User: The target is the arsenical resistance operon repressor ArsD from Eubacterium: MKHKNQITIFAPIGAVKETPEALQIAVTIHALKGAGVNIRLVNFTDSPQDYSENIAVEEVLLRDGPDVFPLTIVDGEVFQKKEYPHYGELLAWSAGVPQVL

The starting binder is a nanobody: QVQLQESGGGLVQAGGSLRLTCALSERTPIILPMGWFRQPPGKEREFVASLFSIDGTTHYTDSVKGRFTISRDNAENTLYLQMNSLKTEDTAVYYCAALILRGRSVGDFRTYWGQGTQVTVSS

Where do they meet?

Advisor: Mainly along the target's helical surface from P48 to P66, which mixes hydrophobic I55, L61 and L62 with polar S52, E58, E59 and R63. Its loop residues I13 and F44 lie alongside. All three binder CDRs take part, as do framework residues F37, F47 and W113. Numbering is sequential along each chain, without an antibody scheme. Every structure and binding effect here is a computational prediction, and none is measured.

User: Each round builds on the best design so far, the incumbent. In the binder's CDR3, F109 grazes the target's I13 and P66. Verdict on F109→Y?

Advisor: Predicted to be beneficial, so this variant becomes the incumbent. Y109 packs against I13, although the binder's F37 loses the target's E59 and its I54 loses P48. The ring may sit better as tyrosine; no hydrogen bond appears for the added hydroxyl.

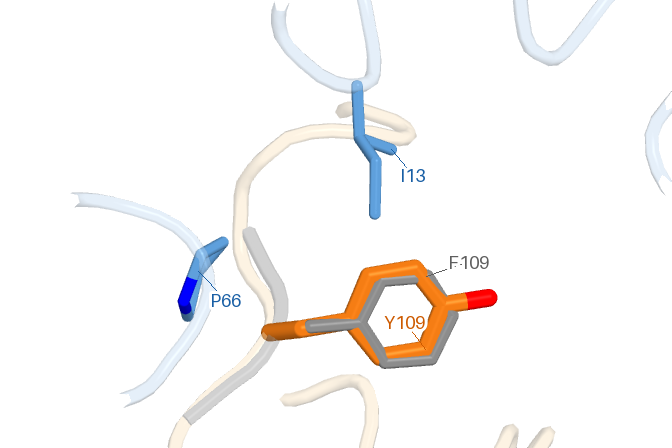
F109→Y beside the target's I13 and P66, with the old side chain gray, the new one orange and target residues blue. The close-ups each come from a single predicted structure, whose polar contacts are dashed; some don't hold up in repeat predictions, and the text doesn't count them.

User: In CDR2, S50 hydrogen-bonds to the target's E58, and I54 rests on its F44. Is binding preserved with S50→F/I54→T?

Advisor: No, predicted binding is greatly reduced, and the incumbent stays. No reliable pose emerges. Phenylalanine cannot keep serine's hydrogen bond, and threonine offers less hydrophobic surface, so either could be responsible.

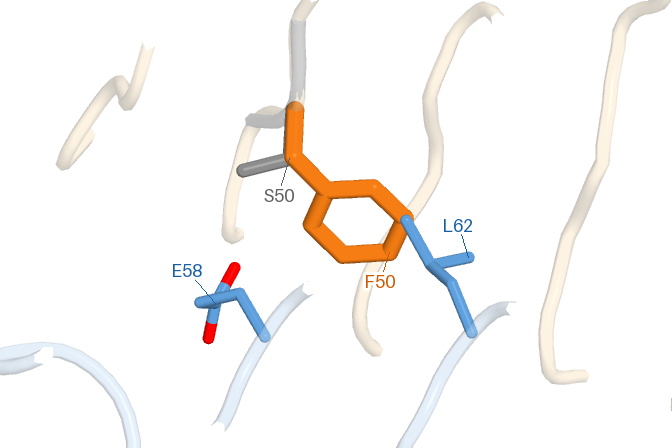
S50→F laid onto the earlier pose, with the target's E58 and L62.

User: The binder's D55, also in CDR2, hydrogen-bonds to the target's S52. Were it to become asparagine, D55→N, how would the design fare?

Advisor: Likely worse than the incumbent, so it is set aside. The complex cannot be placed with confidence. Asparagine loses the charge but can still hydrogen-bond, so the reason is unclear.

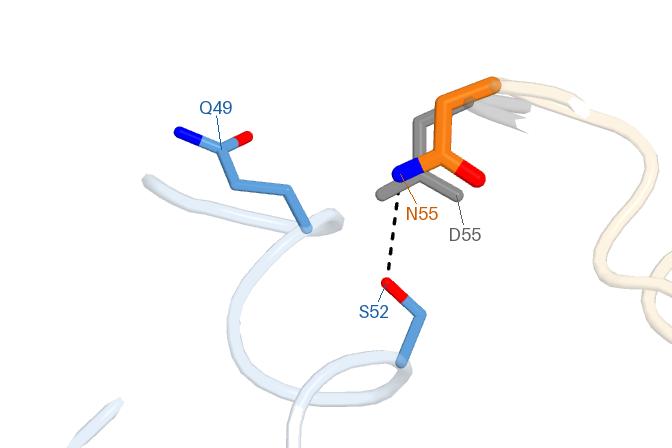
D55→N near the target's Q49 and S52.

User: CDR2's T57 skims the target's S52. In CDR3, Y109 packs against I13 and T111 hydrogen-bonds to L62's backbone. Tell me plainly whether T57→H/Y109→W/T111→I helps or harms.

Advisor: It harms predicted binding severely and is dropped. The pose is uncertain. Isoleucine lacks threonine's hydroxyl, and the two larger side chains may crowd their sites, but these effects cannot be separated.

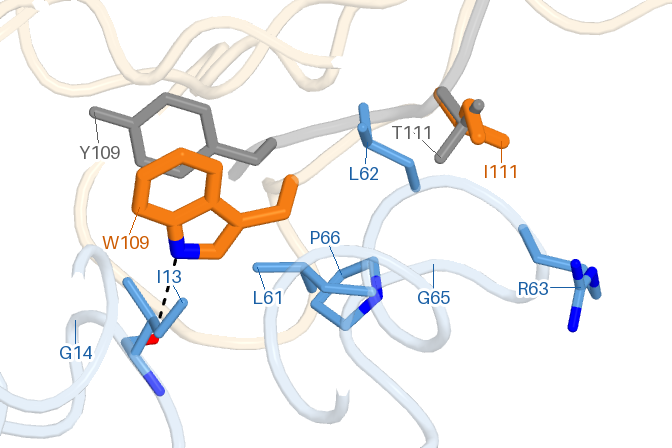
T111→I and Y109→W, with target residues including I13, L62 and P66.

User: V106 in CDR3 lies against the target's G14. Does V106→I leave binding intact?

Advisor: Yes, essentially untouched in the prediction, so the incumbent stands. I106 packs against the target's F44 and T45 instead, and the binder's F37 regains E59. The longer side chain seems to trade one contact patch for another.

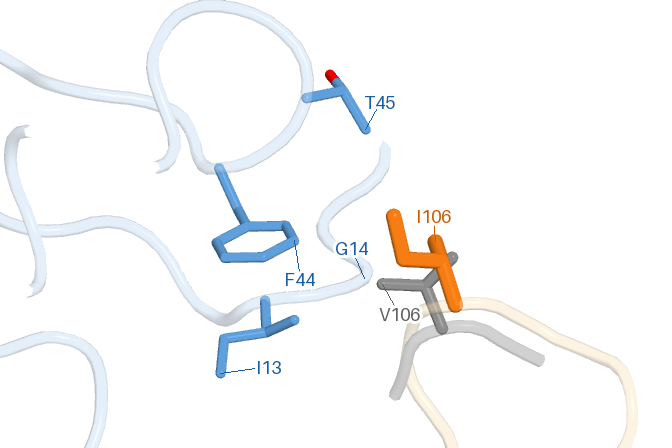
V106→I with the target's I13, G14, F44 and T45.

User: In CDR1, L32 packs against the target's F44 and G35 grazes L62, while CDR2's D55 bonds to S52. Predict which way L32→F/G35→I/D55→S shifts affinity.

Advisor: Downward; affinity likely drops sharply, and the variant is discarded. It yields no dependable pose. Extra bulk at 32 or 35 might obstruct packing, and serine might not reach S52, but no single cause is established.

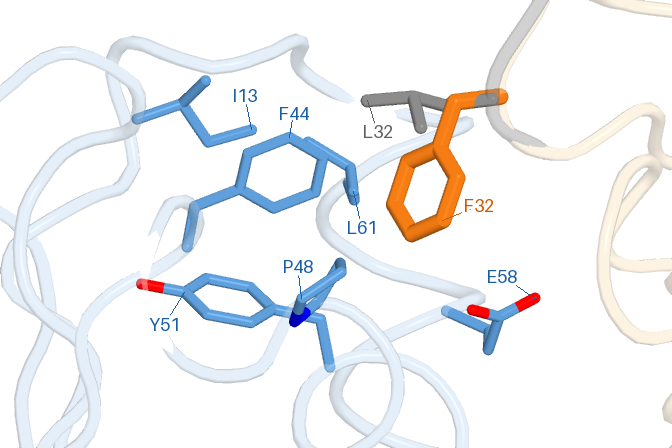
L32→F laid onto the earlier pose, with target residues including F44, Y51 and L61.

User: CDR2's F52 sits on the target's S52 and E58, and CDR3's A98 only brushes L62. Verdict on F52→Y/A98→V?

Advisor: Strongly detrimental by prediction, so the incumbent remains. The binder has no well-defined placement. Both replacements add size, and one of these sites may lack the room.

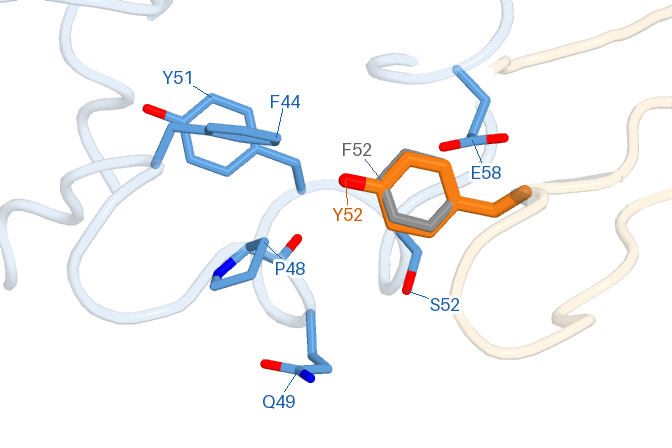
F52→Y laid onto the earlier pose, with target residues including P48, S52 and E58.

User: The binder's D55 bonds to the target's S52, S105 in CDR3 has no steady partner, and T111 bonds to L62's backbone. Is binding preserved with D55→N/S105→A/T111→N?

Advisor: Preserved and greatly improved, as modelled, making this the new incumbent. N55 keeps the S52 bond, and A105 has no lasting contact. N111 hydrogen-bonds to the backbone of both L62 and R63 and packs against G65. Elsewhere, the binder's F37, F52 and I54 pick up E59, Y51 and P48 respectively, while its H59 leaves E58.

Asparagine's amide suits the exposed backbone at a helix end, and D55→N alone fared worse, so N111 is a plausible source of the gain. This round does not isolate it, though.

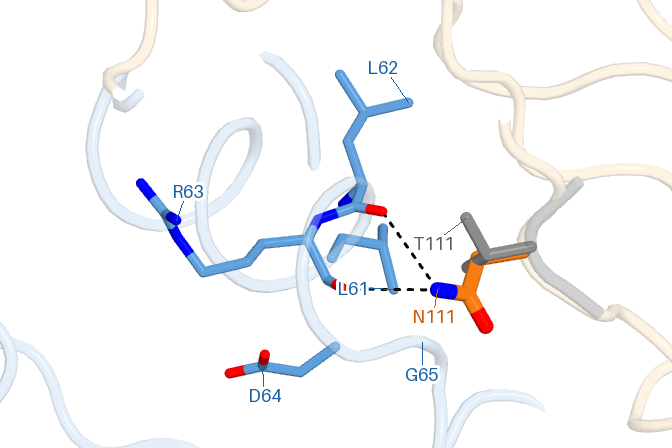
T111→N beside the target's L61 through G65.

User: The binder's I54 now packs against the target's P48. How would I54→N fare against the incumbent?

Advisor: Likely far worse, and it is not kept. No trustworthy pose is found. Asparagine is similar in size but polar, which suggests that the proline ring needs a hydrophobic partner.

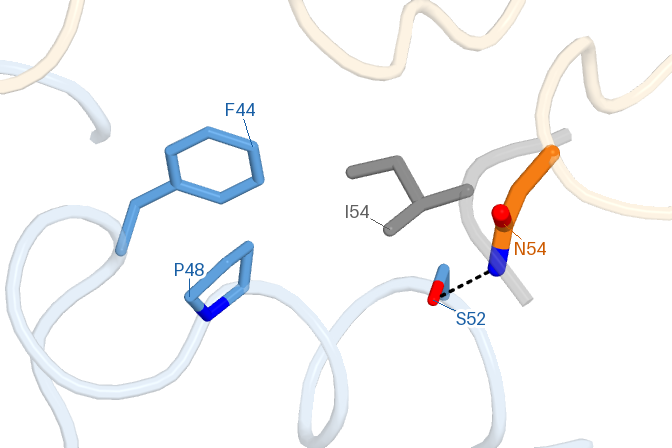
I54→N with the target's F44, P48 and S52.

User: The binder's F52 covers the target's Y51, S52 and E58. Does F52→N help or harm?

Advisor: Neither, really, in the prediction, so F52 stays. N52 still touches S52 and hydrogen-bonds to E58. The binder's H59 gains E53 and E58, while V106 loses F44. The polar bond may compensate for the missing ring.

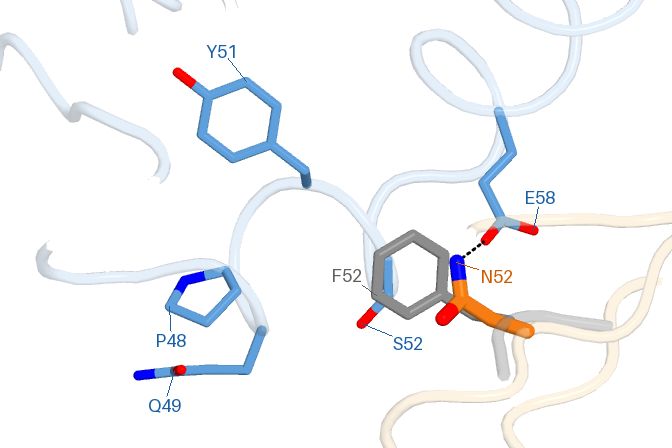
F52→N with target residues including Y51, S52 and E58.

User: With F52 on that same patch, A98 brushing the target's L62 and CDR3's G107 skimming G14, does F52→Y/A98→V/G107→I leave binding intact?

Advisor: No, it badly impairs predicted binding and is rejected. Y52 keeps S52 and E58 but loses Y51, and V98 still hardly reaches L62. I107 packs against G14 and A15, and the binder's Y109 gains P66 while V106 loses F44. The added contacts do not explain the drop. F52→Y/A98→V features in both this setback and an earlier one, making the pair suspect.

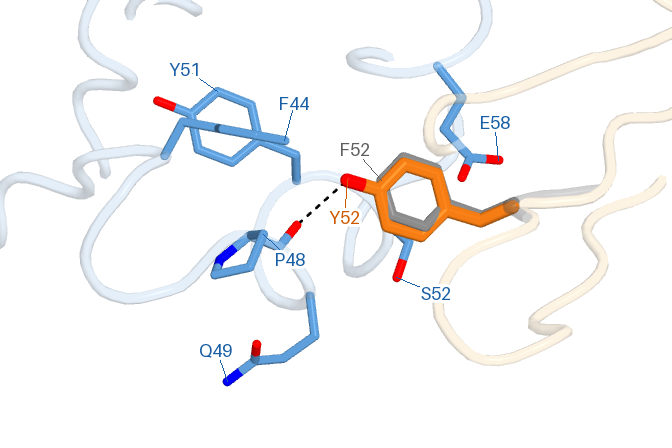
F52→Y with target residues including Y51, S52 and E58.

User: CDR1's P33 packs against the target's L61 and L62, and CDR2's T57 now rests on S52. Which way does P33→T/T57→K shift affinity?

Advisor: Upward; affinity likely rises, and this becomes the incumbent. T33 gives up L61 but keeps L62 and hydrogen-bonds to E58, while K57 stays against S52. The binder's S50 now packs against E58 too, though A97 loses L62 and V106 loses F44. Threonine's hydroxyl and methyl suit a spot between an acid and a leucine, and lysine may favor the acidic surroundings. Either could contribute.

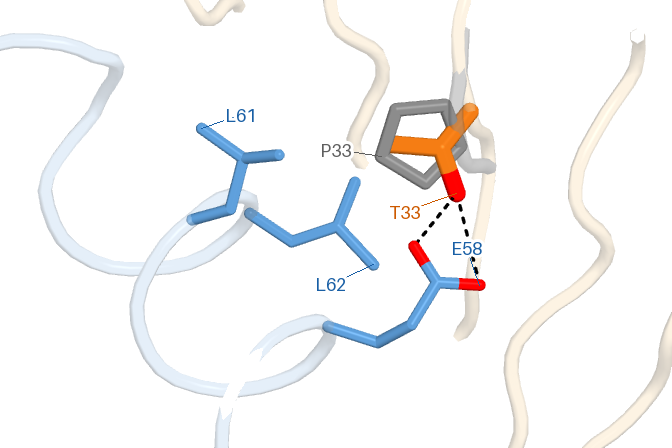
P33→T with the target's E58, L61 and L62.

User: The binder's L32 still packs against the target's F44. Verdict on L32→R?

Advisor: Predicted to be highly detrimental, so leucine stays. R32 forms a salt bridge with E58 and a hydrogen bond to S52's backbone, but the whole pose shifts. The binder's S50, F52 and I54 find new partners, while T33 loses L62, F37 loses E59 and F47 loses I55. The salt bridge apparently cannot repay the lost packing.

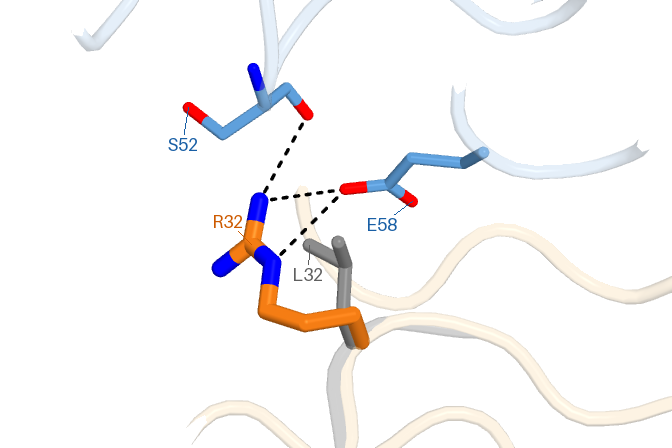
L32→R with the target's S52 and E58, the old binder laid onto the new pose.

User: R104 in CDR3 has no steady contact with the target. Is binding preserved with R104→P?

Advisor: Yes, predicted binding is essentially preserved, and the incumbent carries on. P104 also stays clear of the target, which probably explains why losing the charge and stiffening the backbone matter so little.

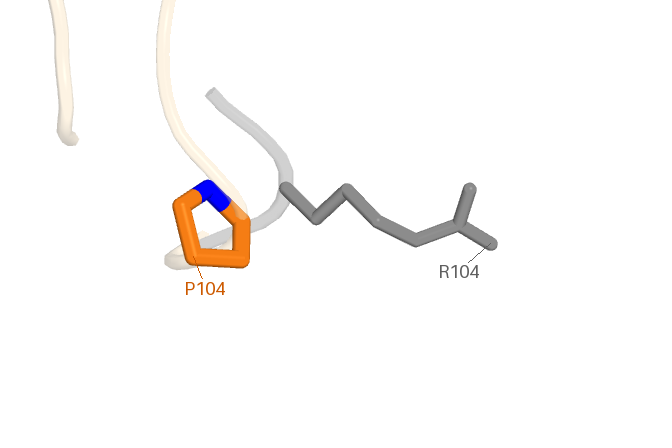
R104→P, with no target residue close enough to be drawn.

User: The binder's T33 bonds to the target's E58 and touches L62, and its I54 packs against P48. How would T33→P/I54→T fare?

Advisor: Likely much worse than the incumbent, which is retained. P33 keeps L62 but cannot make the E58 bond, and T54 has no steady contact. The binder's F52 loses P48 and S50 loses its packing on E58. K57 swaps S52 for a salt bridge with E53, and A97 regains L62, evidently without making up the difference. The result fits a hydrophobic preference at 54, though both replacements may contribute.

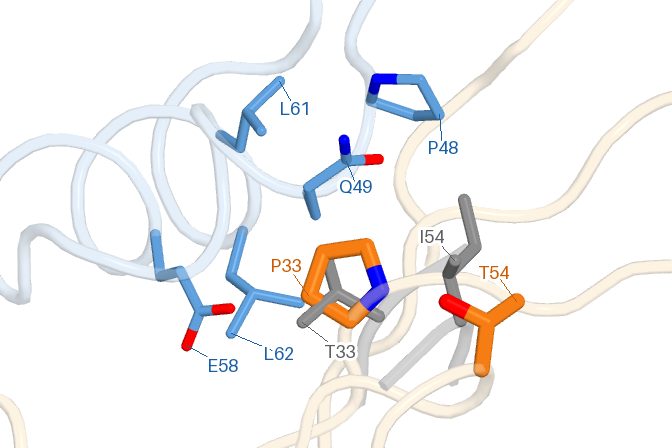
T33→P and I54→T with the target's P48, Q49, E58, L61 and L62.

User: The binder's F52 spans the target's P48, Y51, S52 and E58. Its N111 bonds to the backbone of L62 and R63 and touches G65. Does F52→N/N111→T help or harm?

Advisor: It harms predicted binding and is not adopted. N52 again touches S52 and bonds to E58, while T111 keeps only the L62 bond. New contacts elsewhere include K57's salt bridge with the target's E53. Since F52→N alone was neutral, losing N111 is the likelier cause, although that comparison used an earlier incumbent.

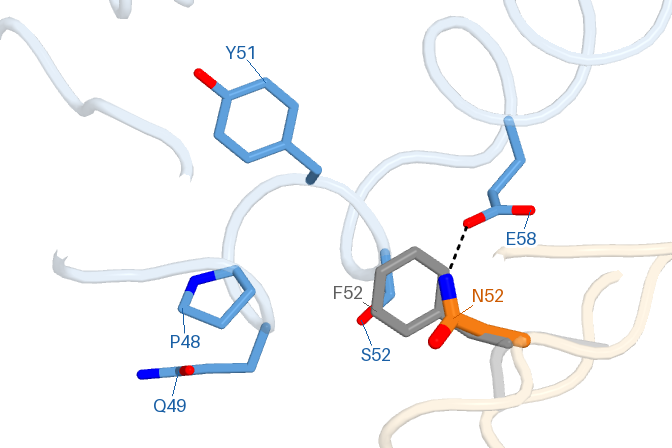
F52→N with target residues including P48, Y51, S52 and E58.

User: The binder's V106 now only skirts the target's I13, G14 and A15. Does V106→I leave binding intact?

Advisor: Yes, it is computed to be about the same, so valine stays. I106 again reaches the target's F44, a contact that seems to add little from this position.

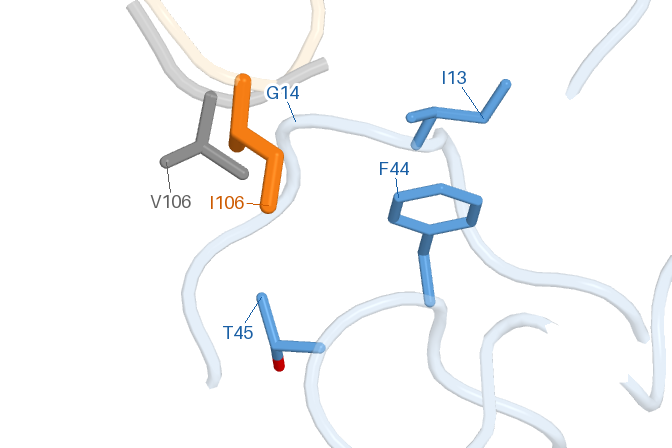
V106→I with the target's I13, G14, F44 and T45.

User: Which design is best overall?

Advisor: The one from round twelve, carrying P33→T/D55→N/T57→K/S105→A/F109→Y/T111→N. It has a confidently modelled interface and is predicted to bind far better than the starting nanobody.

Its sequence is: QVQLQESGGGLVQAGGSLRLTCALSERTPIILTMGWFRQPPGKEREFVASLFSINGKTHYTDSVKGRFTISRDNAENTLYLQMNSLKTEDTAVYYCAALILRGRAVGDYRNYWGQGTQVTVSS

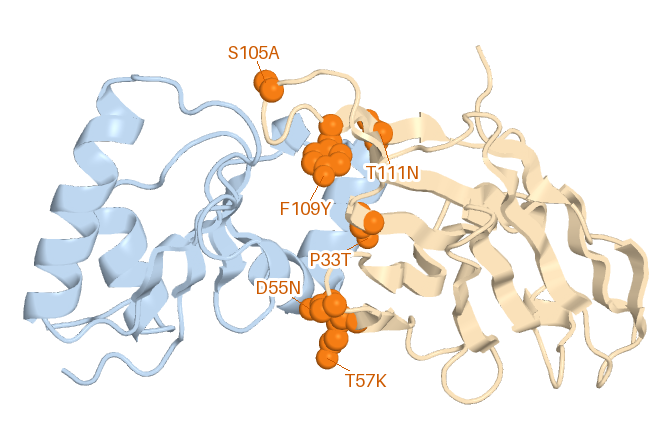
The final complex, with the target pale blue, the binder pale orange and side chains that differ from the start as orange spheres.

User: What does this target want from a binder?

Advisor: The predictions favor hydrophobic packing combined with small polar groups in the right places. The binder's L32 covers the target's F44, I54 covers P48, Y109 meets I13, and L99 lies on L61 and L62. Framework F37, F47 and W113 pack along the helix from I55 to R63, though neither they nor L99 were varied.

The favored design offers the target's E58 hydroxyls from T33 and S50, bonds to its S52 through N55 and H59, and engages the backbone of L62 and R63 with N111's amide. Several of these residues arrived together, so their individual worth is uncertain. Position 52 accepts phenylalanine or asparagine, 104 tolerates proline, and 106 takes valine or isoleucine.

The predictions disfavor arginine at 32, polar residues at 54, and D55→N on its own. Combinations that add bulk at 35, 50, 52 or 98, or put isoleucine at 111, also fare poorly. A new salt bridge is no sign of progress when it costs the packing that holds the pose.